Variants of a minibinder against an epoxide hydrolase

Our target was an epoxide hydrolase from Agaricomycetes.

Target sequence: MADQKYQAVIFDIGGVVMRSPFIAIAAYEQEQGLPENYINCSIVERGSQGSWQTLERGEIELLPFYESFGRDLSDTVNGNKWYEAYCERKGLECPRLPEALDVNGRELFGAMMREAGKYDPHFREAIVRIRAAKKHKVIALTNNFSKINVPQSELEFLGWSDGATPSHLRELFDDFCDSSALGMRKPEAEFYLLACARNQIKPSEAIFLDDIGINLKAAKKLGMDTIREWVMWNNR

Starting binder sequence: MSNVEGLSEDTQERFRKYARIFERVKPFLDRDDLDDDIREALRNAIESFSYLENTDDPDERDVAVILILAYGGALLHLEEKLGQ

Computed backbone of the complex, before any changes:
């Protein structure tokens, strides 16, 4: 106790313990001849009422989500505005933008989920060892889809065995805090605070690992130490 | 030095790769042209390697190893920039 720097280690899943679904977004952008980050920017900038974010909070069922996700991402009127603003913030010259898109929400989501199903074996190995020592709480804090009901045929399409967060993943952690199960998502402060309260720790006693800057900023504001994973789709 | 002997050979090799990159990029901490995020990541990597070297508790060493693995992406990115 006196020599422990932290009482808890808190992990994001996608882009940390497992591959990021946004790797499939980058591949899609390249295949469609879209500017880099165009689709990802559309997902993020649409905000809390976007189809992606509502799925992450468990507020929409999978099949209606496929339709609305495709519509969201096919919206070039807003998508182009958001991408122009993104280029301005980054000091980039804005490339030619699409006049129209017809994004198939099911196909893109399927590609994202199949990509996300692969562990980083080194993180998994280290987590198993820390858990076995029983000196640190090992907590998952993930924007994910554990509550989503999925027909058997869709499980295979998504590359899922028994859902978005299979038992072998959940068993790695002392507590598995999933946005869709709890009805809140990162970077909402209440999600982090709930995870801490459930585990009898203070934010100042935890280190939080995530690959998304706004999620880390929210954790740091609450008093957590933070580490950013920088490369979501390389040989991590 | 860094002691990761209880981990698999693949994880030890990954750790050694990041340790070598860290030693190459460490002197550049005070460059004016580093992004603030990269500078923070490098500073945190320095602290994590120091922690790993100075703790006798194997469970705290395992935490330090996780932290170093997490900085690997930032270290790879910085090495790429410097290799140009």

Every structure and every change in binding described here was predicted by computation, and none was confirmed by measurement.

We began with I38V, in the binder's second helix. Benchmarked against the starting design, our initial running best, this mutant ranked about equally for predicted binding. I38 had rested against the target's W230, whereas the shorter valine made no lasting contact. That touch was apparently dispensable, and the starting design stayed in place.

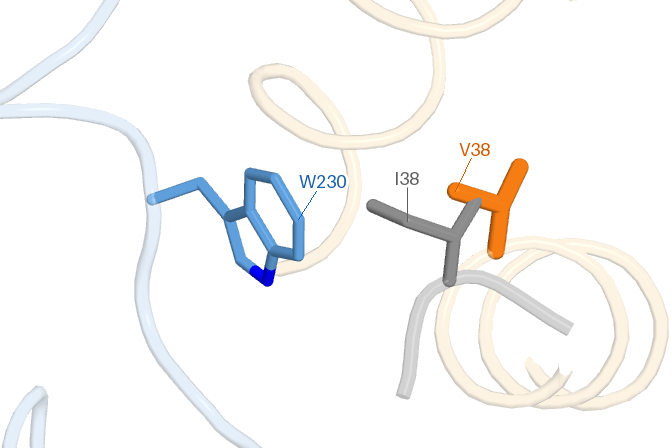
Binder mutation I38V, with the old side chain in gray, the new one in orange and the target's W230 in blue. Dashes in these pictures mark polar contacts in a single prediction; the discussion ignores those that don't recur across predictions.

When R14E was introduced into the first helix, the predicted verdict for binding was essentially no change. Both side chains lay against the target's H122. Glutamate also removed a positive charge from beside the target's R236, but that repulsion seems to have cost little.

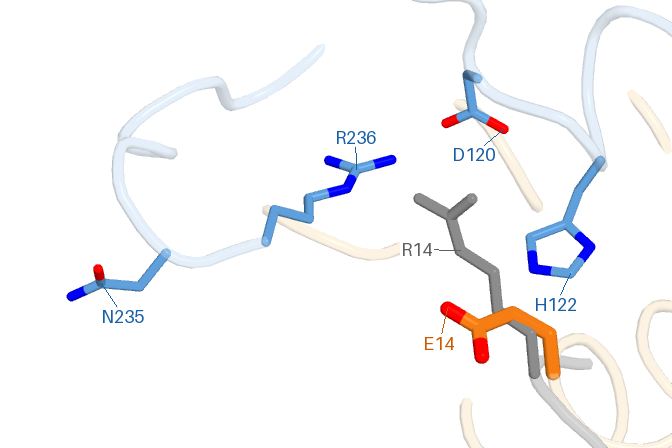
Binder mutation R14E near the target's D120, H122 and R236.

According to the prediction, D37Y, in the second helix, bound much as the running best did. Aspartate had formed a salt bridge with the target's R228 and touched W230, while tyrosine leaned on both. The ring's contact may have made up for the lost charge pair.

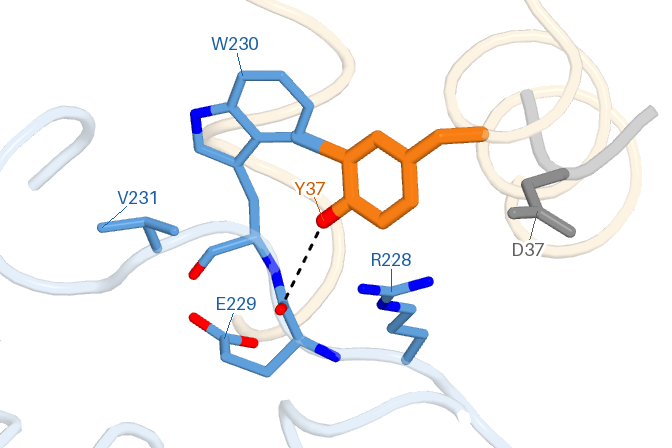
Binder mutation D37Y beside the target's R228, E229 and W230.

With I66L in the binder's third helix, computed affinity increased relative to the running best. Isoleucine had sat among the target's F11, F123, A126 and I130, and leucine kept those neighbors while also reaching I127. The two side chains are the same size, but leucine branches farther from the backbone, which probably suited both this hydrophobic patch and the helix. Elsewhere, the binder's E60 gained a hydrogen bond to the backbone of target K5, and its D57 lost a salt bridge to target K135. I66L was carried forward.

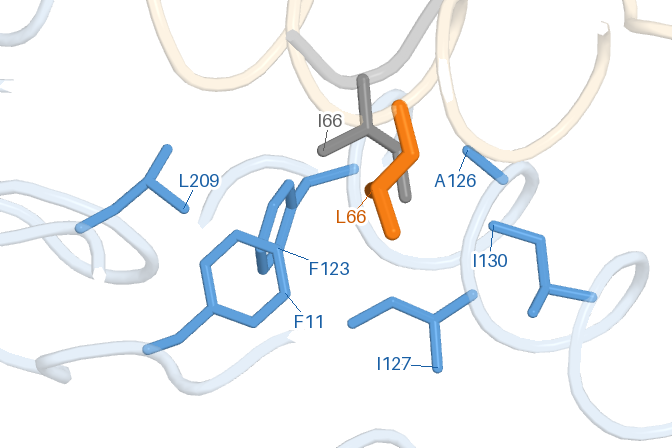
Binder mutation I66L among the target's F11, F123, A126, I127 and I130.

The model suggested that A70R, a turn farther along, left affinity lower than before. Alanine had nestled against the target's F123. Arginine touched it too, along with V16, L209 and E229, hydrogen-bonded to the V16 backbone and formed salt bridges with D120 and E229. Why didn't all that help? Plausibly, fitting a long, charged side chain among hydrophobic groups cost more than the new bonds returned.

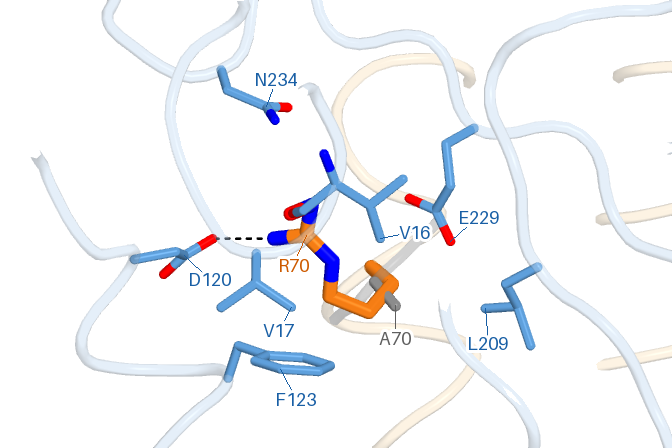
Binder mutation A70R with the target's V16, D120, F123, L209 and E229.

Set against the running best, G72V, also in the third helix, ranked far lower for predicted binding. Glycine had only grazed the target's E229, and the valine mutant could not be placed reliably on the target. There may have been no room for a branched side chain, but we had no trustworthy contacts to check that against.

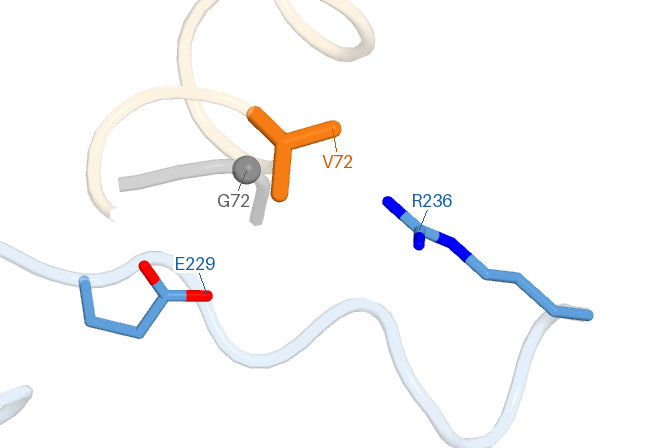
Binder mutation G72V with the target's E229 and R236.

When L7M went into the loop before the first helix, the computed verdict was no real change in binding. Leucine had lain against the target's E125, and methionine lay against A126 and R129 instead. This looked like an even trade, and the running best remained the I66L design.

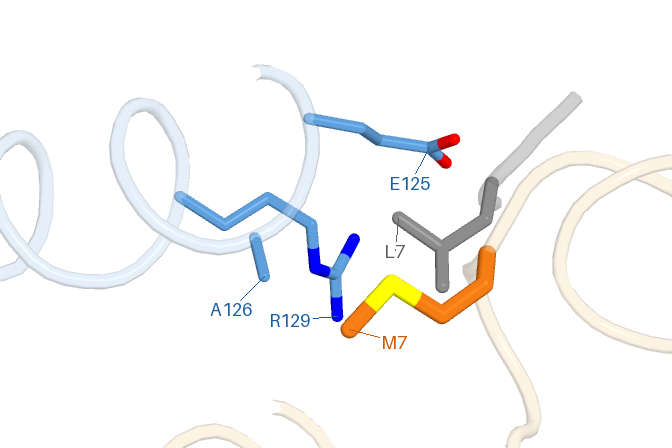
Binder mutation L7M beside the target's E125, A126 and R129.

The prediction had A74V, in the third helix, binding worse than the running best. Both residues met the target's W230, but the backbone hydrogen bond from this position to the target's E229 disappeared. The bulkier valine may have held the helix away. The binder's D57 regained its bridge to target K135, and its D59 touched target A133, without making up the difference.

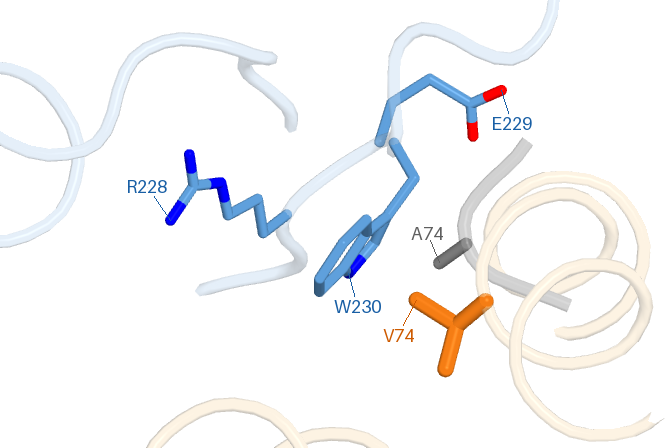
Binder mutation A74V near the target's R228, E229 and W230.

With D62L in the same helix, modelled affinity roughly matched the running best. Aspartate had lain along the target's R129 and formed a salt bridge with it, while leucine pressed against R129 and I130. Hydrophobic contact apparently could stand in for the charge pair. The binder also recovered the D57 bridge and lost the bond from E60 to target K5.

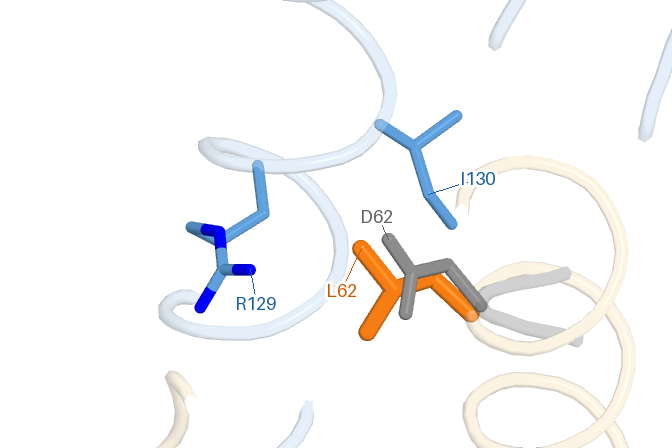
Binder mutation D62L beside the target's R129 and I130.

The model indicated that V4D, in the binder's opening loop, lowered affinity. Valine had just brushed the target's R129, and aspartate found no stable partner, despite its complementary charge. Again the binder's D57 bridge returned and its E60 bond to target K5 went. These contacts did not explain the decline.

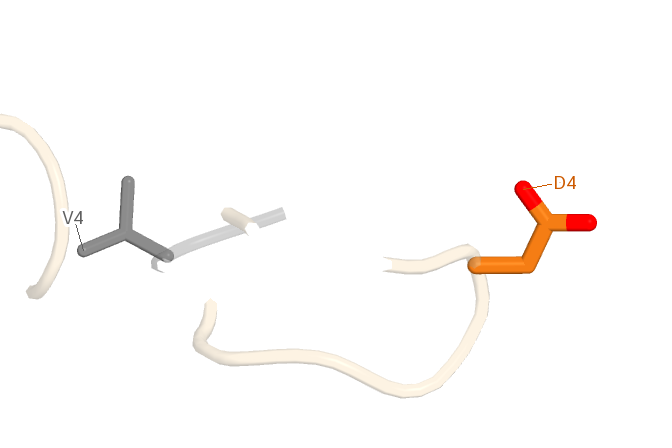
Binder mutation V4D, with the old binder laid onto the new pose and no target residue close enough to draw.

Compared with the running best, N44E, in the second helix, ranked far lower for predicted binding. Both side chains only skimmed the target's T226, I227 and R228, and the binder's E60 lost its bond to target K5. A longer, charged group may have been hard to accommodate beside that target strand, but the contacts left the size of the drop unexplained.

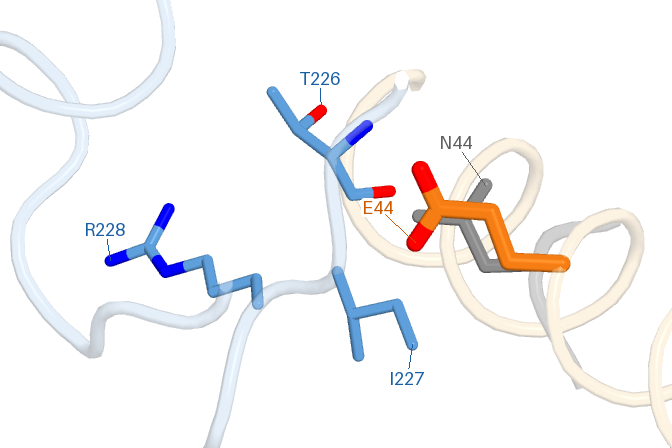
Binder mutation N44E alongside the target's T226, I227 and R228.

Once D62G was introduced, the predicted verdict was a large impairment of binding. Glycine gave up aspartate's salt bridge and close contact with the target's R129, and scarcely reached either R129 or I130. The binder's D57 and E60 changed as they had with D62L, and its D59 touched target A133. Since leucine had been tolerated here, the lost charge was unlikely to be the whole story. More likely, glycine left a gap and made the third helix less stable.

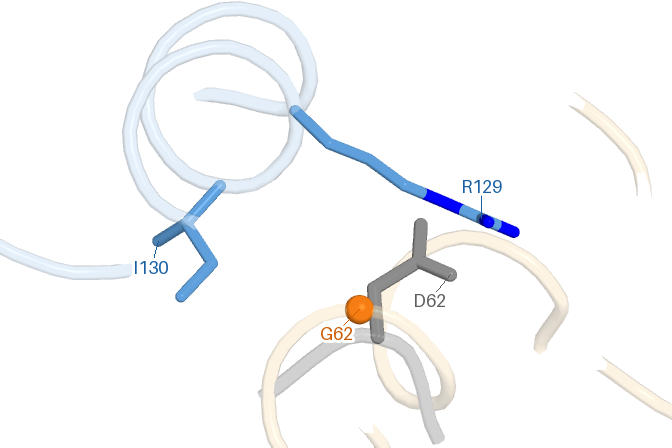
Binder mutation D62G beside the target's R129 and I130.

According to the prediction, L7W bound the target far better than the running best. Where leucine had met only the target's E125, tryptophan spread across E125, A126 and R129. Its broad ring apparently covered a stretch of target helix that leucine and methionine had each covered only in part. The backbone hydrogen bond to R129 passed from the binder's E5 to its G6, while binder D37 gained contact with target W230 and the D57 bridge returned. L7W joined I66L in the running best.

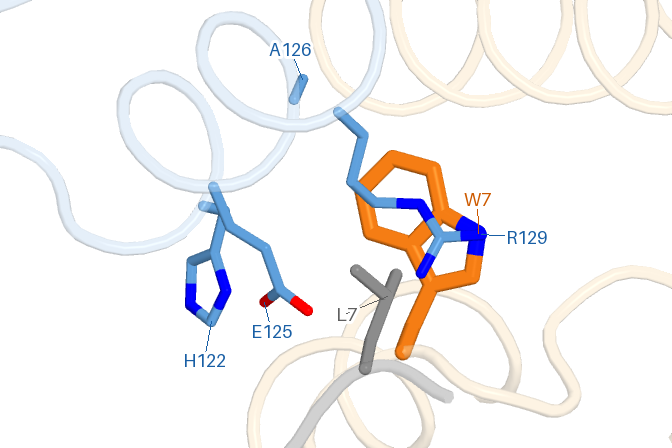
Binder mutation L7W with the target's H122, E125, A126 and R129.

With E40K in the second helix, expected affinity decreased relative to this new running best. Glutamate had formed a salt bridge with the target's K220, and lysine put a positive charge next to it instead. Turning attraction into repulsion was the likely cause.

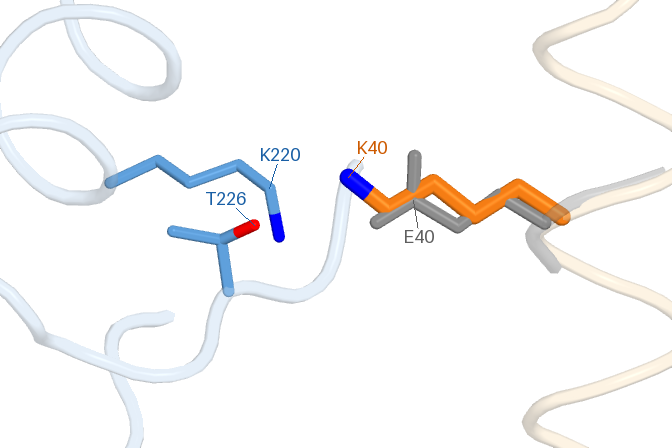
Binder mutation E40K near the target's K220 and T226.

The model suggested that Y51Q, farther along that helix, left affinity about where it was. Tyrosine had rested on K5 in a target loop, and glutamine held no consistent contact. The ring seemed to contribute little there, and the running best was unchanged.

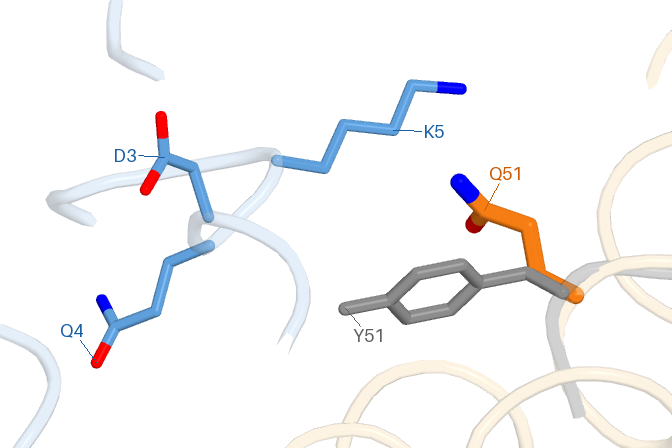
Binder mutation Y51Q near the target's D3, Q4 and K5.

Benchmarked against the running best, Y71Q, in the third helix, ranked higher for predicted binding. Both side chains touched the target's I227, so the visible differences lay elsewhere. The binder's N44 now hydrogen-bonded to the backbone of target T226 and settled against I227, while the binder's L67 and A70 lost contact with I227. Binder Y51 also reached target Y6. Perhaps the slimmer glutamine let the second helix sit closer to the target strand. Y71Q was carried forward with L7W and I66L.

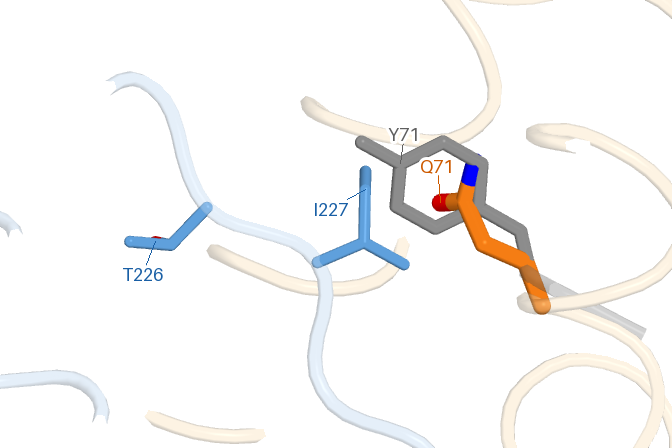
Binder mutation Y71Q beside the target's T226 and I227.

When L67D was introduced into the third helix, the computed verdict was impaired binding. Leucine had lain against the target's I207, whereas aspartate met I227. The binder's N44 lost its hold on target T226 and I227, and its E40 lost the bridge to target K220, although binder E60 and V63 gained contact with target K5 and V9, respectively. A charge on these hydrophobic strand residues was probably costly, and may have shifted the neighboring helix. The mutation was not kept.

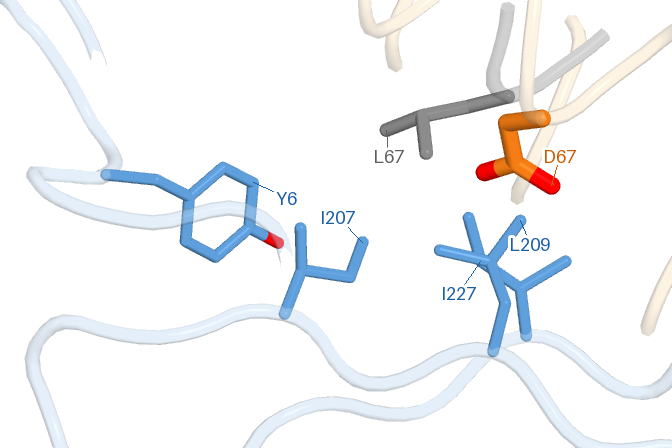
Binder mutation L67D among the target's Y6, I207, L209 and I227.

The best design overall thus carried L7W, I66L and Y71Q. It ranked far above the start for predicted binding, and its interface was modelled with confidence.

Final binder sequence: MSNVEGWSEDTQERFRKYARIFERVKPFLDRDDLDDDIREALRNAIESFSYLENTDDPDERDVAVLLILAQGGALLHLEEKLGQ

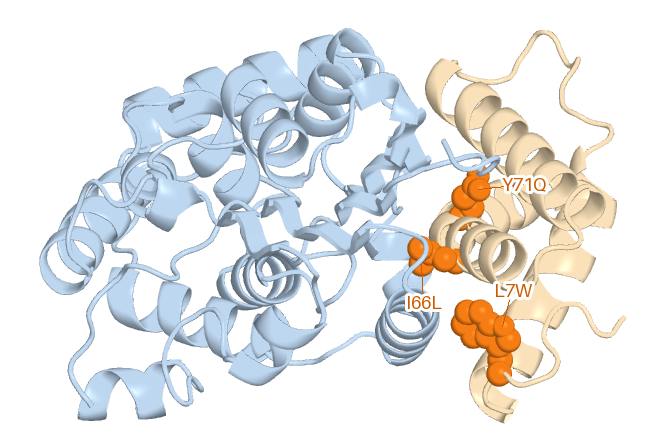
The whole final complex, with the target in pale blue, the binder in pale orange and the side chains changed by L7W, I66L and Y71Q as orange spheres.

So what did this target want from a binder? The predictions favored a hydrophobic face on the third helix, with leucine at binder position 66 in the patch around the target's F11, F123 and I130, and leucine at 67 against the target's I207. They favored a broad aromatic ring at binder position 7, lying across the target's E125, A126 and R129. Beside the target's T226 and I227, they preferred neutral amides, asparagine at binder position 44 and glutamine at 71, with glutamate at 40 to pair with the target's K220. Binder position 62 appeared to need a side chain that reached the target's R129, and either aspartate or leucine served.

The substitutions tried at binder positions 14, 37, 38 and 51 made little difference. What the predictions disfavored was enlarging the binder's small A70, G72 or A74, placing an acid at 4, 44 or 67, reversing the charge at 40, or cutting 62 back to glycine.